# Editing a nanobody against an archaeal MJ1316 domain

The starting design is a nanobody that sits against helix and strand residues of its target, the archaeal MJ1316 RNA cyclic group end recognition domain-containing protein.

Target sequence: MREAPPPVRDVLLKLFWTDKEAFSRCRIVYRSRGSPGDVSSLLGERVVHLGRSFIEAGGLTLPYHRVLKVVLNGKVLWERVRK

Starting design: QVQLVESGGGLVQPGGSLRLSCAASGFDFFLYNMYWVRQAPGKGPEWLSHMGPFLGTTKYTDSVKGRFTISRDNAKNTLYLQMNSLKPDDTAVYYCVAEHFFSPSLRYWGQGTQVTVSS

Folding the sequences together gives this model.
């Protein structure tokens, strides 16, 4: 059975409200032009607000559509489906 | 193919101990809430214990707290229930349940294993 992955915002909100320690330790990998490989990351502990359309993290406003994956303890919790 | 297979049930005297195992396959075990649920004849299901996926936080219902211990081994995709100080009231079919942390509609039940506590 194939099921579409939930939106990344739903994944991040679930972690934030039900397992804050896991949230703070997770790594949010996102597309970032100009960075090595056009990818950068941020630790969940740096997130101050999960907005409707964007993540706020200390001077960074990151739209959810730029998030490529969410990783915890070397395991992928969520990954953007290609296409 | 998702599978949850319980084992370790059986007949035991009051005050005895049993260790149940639940072998999981066909899904990413790391992402799942794991539960033990039991059902005695003529009664509704009782959700005994929960173990979360990431940090391994555990919860127990009052009737088993202090006597039962839930644990998981993510490397072996296996959930355990150590049951000590067993009582006749613990007689039931015991089920392993897996529920995806982010997509709760993905919930799977094992076949159950019978535990009988009797003189």

Every structure and binding effect described here is computed rather than measured. Numbering runs sequentially along each chain, not by an antibody scheme.

All three binding loops reach the target. In CDR1, binder F30 rests on target strand residues K75 and L77, and binder L31 on L77. In CDR2, binder F54 lies against target L15, A22, L72 and L77, and binder L55 against E21. In CDR3, binder F101 and F102 share the target's helical K14 and L15, with F102 also reaching V11 and L77.

Each step edits the running best, initially this design.

## Step 1: F to I at position 30, F to L at 54, S to D at 105

Should I prioritize these edits when choosing binders to make? No, predicted binding falls steeply.

The variant finds no reliable placement. Two binder rings that lay on the target's strand and hydrophobic patch become smaller aliphatic groups, while CDR3 gains a charge where it had no lasting contact. Lost packing is a plausible cause, but no single edit can be blamed.

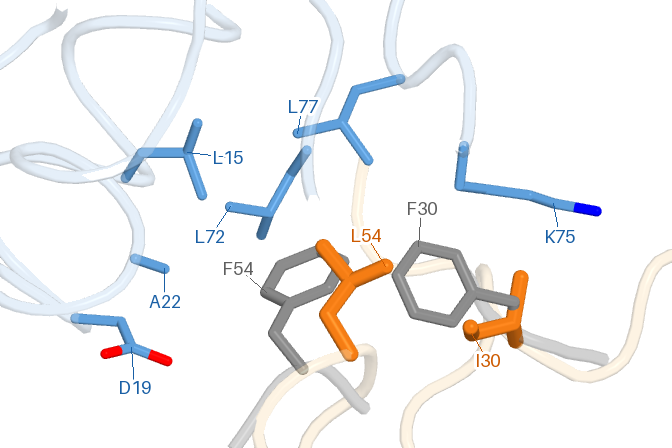
F to L at position 54 and F to I at 30 near target L15, A22, K75 and L77, with old side chains gray, new ones orange and target residues blue. In every panel, a dashed line is a polar contact in that particular model; the description keeps to bonds found in a majority of the models.

## Step 2: L to Y at position 31, F to I at 102, L to M at 106

Do these edits compromise recognition of the target? Yes, the prediction is that recognition suffers badly.

Binder L31 touched target L77, F102 spanned V11, K14, L15 and L77, and L106 grazed E3. The variant's position is now uncertain. Removing the broadly engaged ring at 102 may matter most, though the edits are not separated.

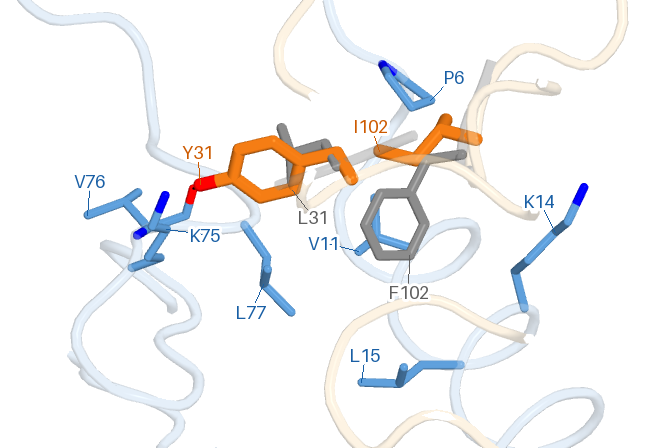
F to I at position 102 and L to Y at 31 near target V11, K14, L15 and L77.

## Step 3: F to Y at position 30, S to R at 103, L to F at 106

Does this variant represent an improvement in binding? Yes, a predicted improvement, and it becomes the running best.

Binder Y30 stays on target K75 and trades contact with L77 for a hydrogen bond to the V76 backbone. In CDR3, S103 only brushed target P6, whereas R103 packs there and hydrogen-bonds to the A4 backbone. Binder F106 settles against target M1 and E3. Any of these gains could contribute.

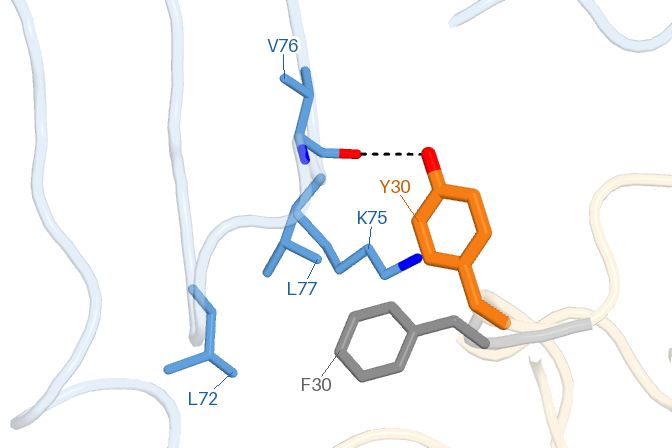
F to Y at position 30 beside target K75, V76 and L77.

## Step 4: Y to D at position 30, Y to N at 32

Does this variant retain, exceed or fall short of the running best's binding? It is predicted to fall short.

Binder D30 loses the bond to target V76 and hardly reaches K75. Binder D28 gains a salt bridge to K75 and L31 gains contact with it, apparently without making up the loss. Position 32 holds no steady contact before or after.

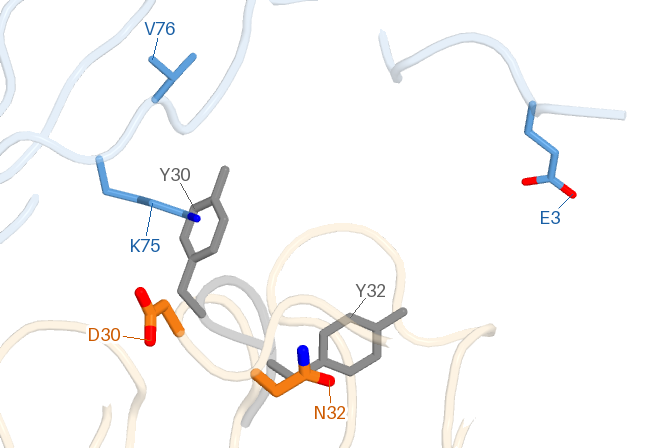
Y to D at position 30 and Y to N at 32, with target E3, K75 and V76.

## Step 5: F to Y at position 54, F to L at 106

In which direction do these edits push binding? Sharply downward in the prediction.

No dependable pose emerges. Binder F54 sat among nonpolar target side chains, where an added hydroxyl may lack room or a bonding partner. The ring against target M1 and E3 goes too, so the cause is unresolved.

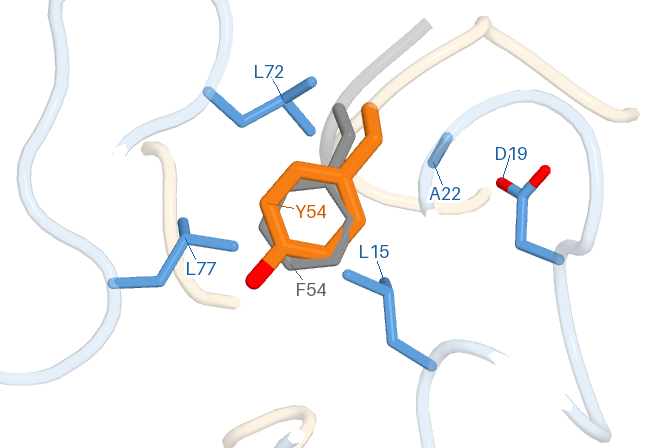
F to Y at position 54 among target L15, A22, L72 and L77.

## Step 6: R to K at position 103

Would this variant be preferred for engaging the target? No, the running best is expected to bind better.

Binder K103 keeps the positive charge and the packing on target P6, but loses the hydrogen bond to A4. That loss may contribute, although one comparison cannot show that the bond is required.

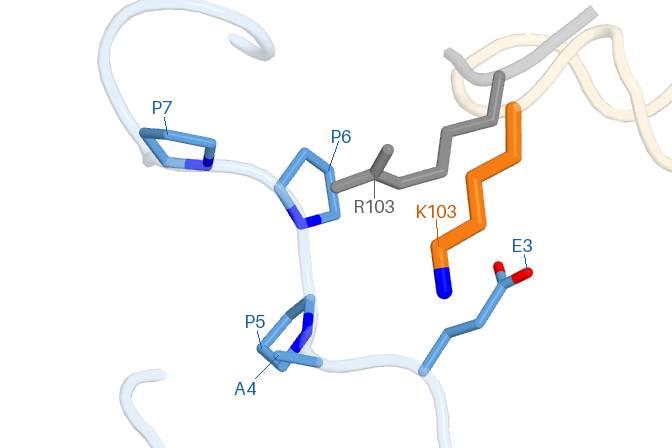
R to K at position 103 beside target E3, A4 and P6.

## Step 7: Y to D at position 30

Should I prioritize this edit on its own? There is no particular reason to, as predicted binding is about unchanged. Binder Y30 stays.

Binder D30 packs against target K75, and both it and binder D28 form salt bridges with that lysine, perhaps offsetting the lost V76 bond. This points to the edit at position 32 as the cost in step 4, at least alongside D30.

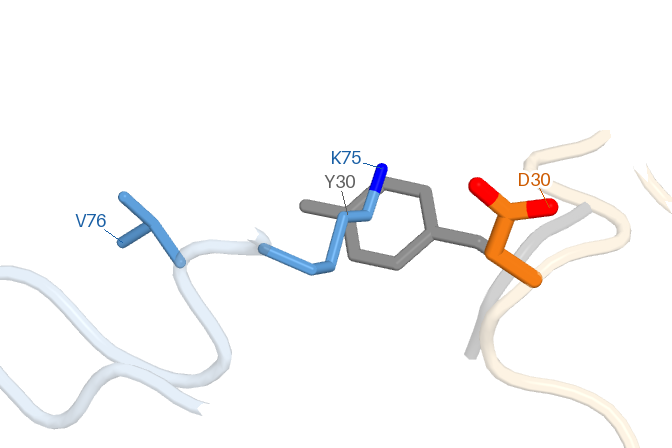
Y to D at position 30 beside target K75 and V76.

## Step 8: F to R at position 54, Y to N at 108

Do these edits compromise recognition? Yes, severely, according to the prediction.

The variant has no trustworthy pose. Binder Y108 made no steady contact, so suspicion falls on position 54, where a charged group would face the target's hydrophobic patch. An indirect effect from 108 remains possible.

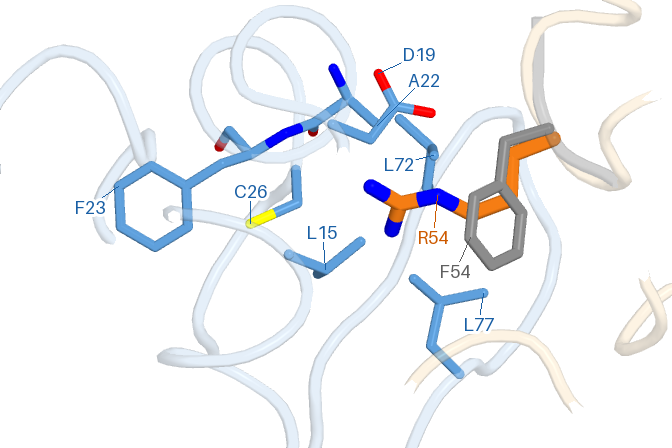
F to R at position 54, laid onto the earlier design's pose, near target L15, A22, L72 and L77.

## Step 9: F to L at position 102

Does this variant improve binding? No, it is a large predicted regression.

This edit alone leaves the binder without a reliable placement. Leucine is still hydrophobic, so the ring's size and flat shape are probably what let binder F102 bridge target V11, K14 and L15 on the helix and L77 on the strand.

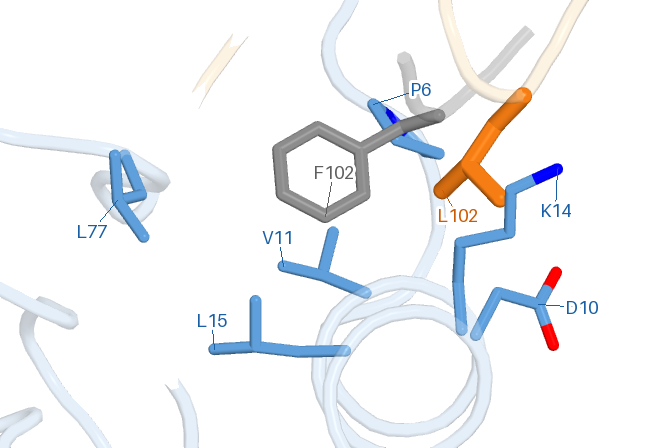
F to L at position 102 near target V11, K14, L15 and L77.

## Step 10: Y to R at position 32, F to I at 102

Does this variant retain, exceed or fall short of the running best? Its computed binding falls far short.

Again the pose is uncertain. Binder Y32 had no stable contact to lose, while isoleucine removes the bridging ring at 102. The result fits step 9, although R32 may add a cost.

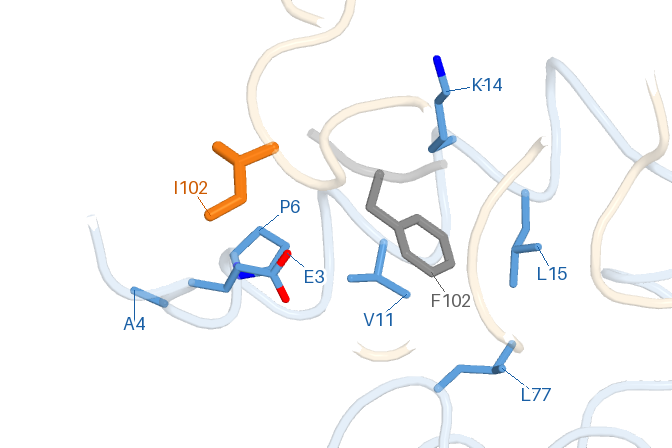
F to I at position 102, laid onto the earlier design's pose, near target V11, K14, L15 and L77.

## Step 11: L to F at position 55

Which way does this edit push binding? Upward in the prediction, and the variant becomes the running best.

Binder L55 touched target E21 and A22. F55 keeps both, extends to R25 and L72, and hydrogen-bonds through its backbone to D19. The larger ring seems to cover surface that leucine left open.

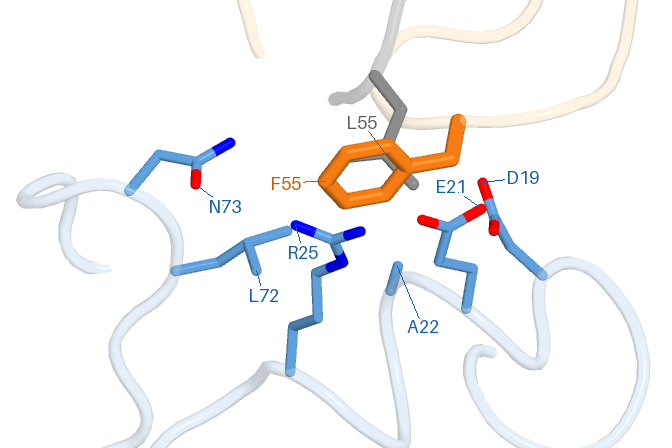
L to F at position 55 near target D19, E21, A22, R25 and L72.

## Step 12: Y to R at position 30

Would this variant be preferred over the running best? No, it is expected to bind far less well.

Binder R30 still lies against target K75, but the V76 bond disappears, as does binder F55's bond to target D19. Aspartate gave up the V76 bond at little cost, so repulsion between arginine and lysine is a likelier explanation.

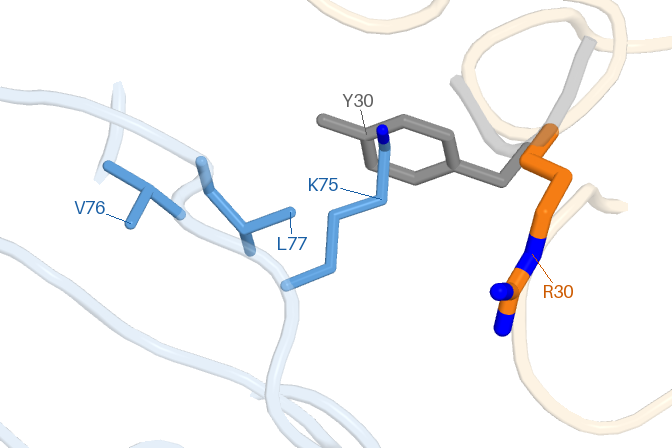
Y to R at position 30 beside target K75, V76 and L77.

## Step 13: F to Y at position 55, R to L at 103

Should I prioritize this pair? Yes, predicted binding rises, and both edits carry forward.

Binder Y55 keeps the phenylalanine's contacts and adds a hydrogen bond to target N73. Binder L103 still packs on target P6, but gives up arginine's bond to A4 and the salt bridge it had by now formed with E3. Those polar contacts therefore look dispensable here, though neither edit can claim the gain alone.

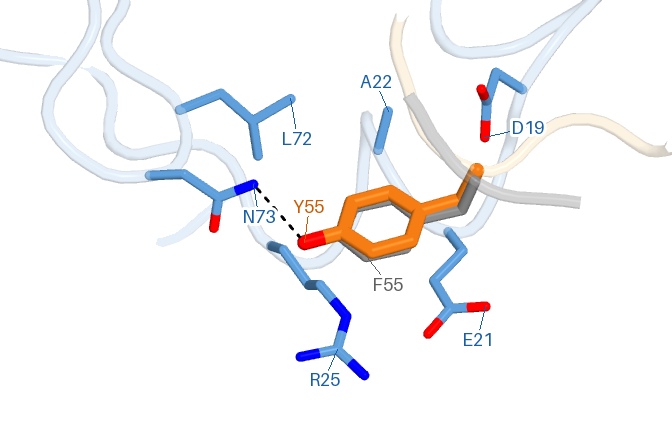
F to Y at position 55 near target D19, E21, R25 and N73.

## Step 14: Y to N at position 30, Y to N at 55, L to Q at 103

Do these edits compromise recognition? Yes, the predicted loss is large.

Binder N30 and Q103 still touch target K75 and P6 respectively, but the V76 bond goes. Binder N55 keeps only a hydrogen bond to target D19. Binder L31 leaves target L77, and binder G56 loses its backbone bond to D19. New contacts, from binder D28 to target K75 and binder F101 to target T18, apparently cannot replace so much packing.

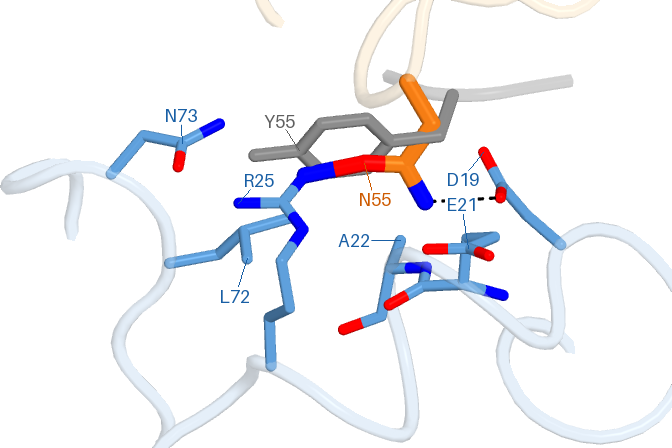
Y to N at position 55 near target D19, E21, A22, R25 and L72.

## Step 15: L to R at position 31, Y to L at 55

Is this variant an improvement? No, computed binding regresses sharply.

No convincing pose remains. Position 55 loses its broad ring, and a charge replaces the binder leucine that touched target L77. Earlier designs held their pose with L55, which casts suspicion on R31 without isolating it.

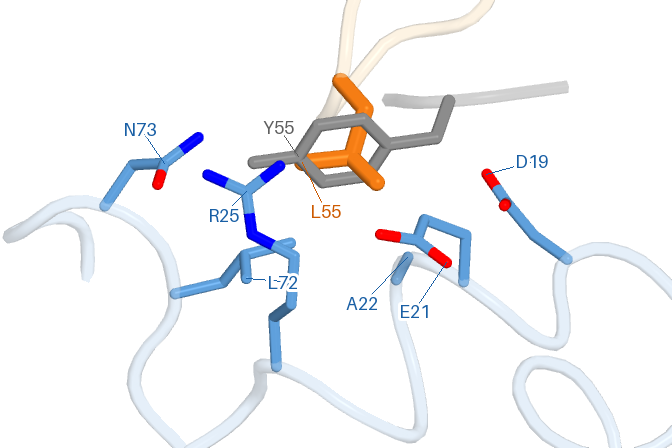
Y to L at position 55 near target E21, A22, R25, L72 and N73.

## Step 16: F to W at position 101

Does this variant retain, exceed or fall short of the running best? It is predicted to fall well short.

Binder F101 lay against target K14 and L15, and with tryptophan the placement becomes unreliable. The double ring may be too bulky beside this helix, though no contacts are available to confirm that.

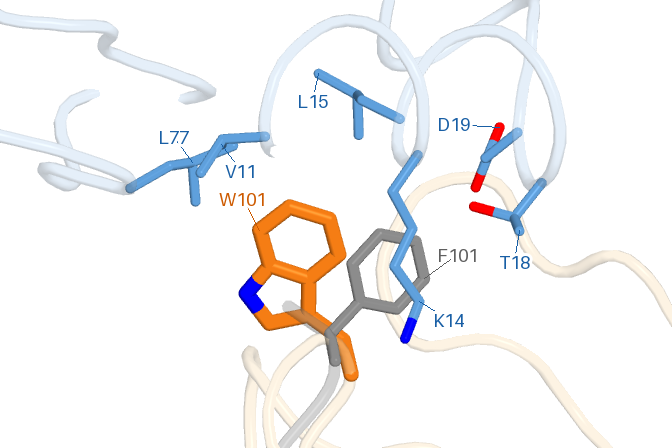
F to W at position 101 near target K14, L15 and T18.

## What this target wants from a binder

The overall best is the step 13 design, with a confidently modelled interface and far better predicted binding than the start. It carries F to Y at position 30, L to Y at 55, S to L at 103 and L to F at 106.

Final design: QVQLVESGGGLVQPGGSLRLSCAASGFDFYLYNMYWVRQAPGKGPEWLSHMGPFYGTTKYTDSVKGRFTISRDNAKNTLYLQMNSLKPDDTAVYYCVAEHFFLPSFRYWGQGTQVTVSS

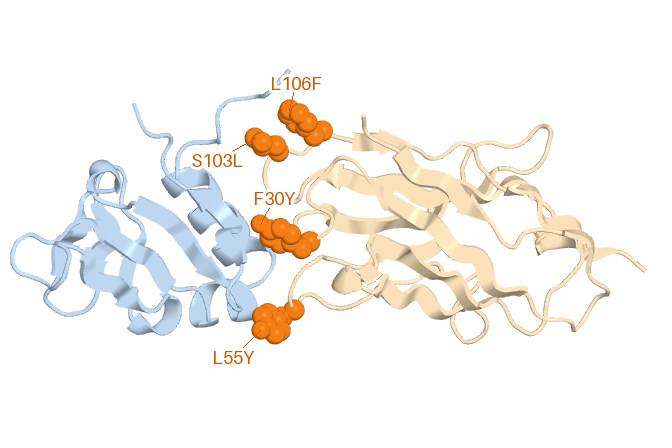
The final complex, with the target pale blue, the binder pale orange and side chains that differ from the start as orange spheres.

The predictions favor a core of phenylalanines at binder positions 54, 101 and 102, covering the target surface around L15 and L77. Single edits argue against leucine at 102 and tryptophan at 101. Every replacement at 54 fared badly, though always alongside other edits.

Around that core, they favor an aromatic ring at binder 55, with tyrosine able to reach target N73, and backbone bonds from 55 and 56 to target D19. Binder 30 suits tyrosine and tolerates aspartate beside target K75. With less direct evidence, they support leucine at binder 31 against target L77, leucine at 103 against P6, and phenylalanine at 106 against E3.

They discourage shrinking the core rings, introducing polar or charged groups against the hydrophobic patch, and placing a positive charge next to target K75.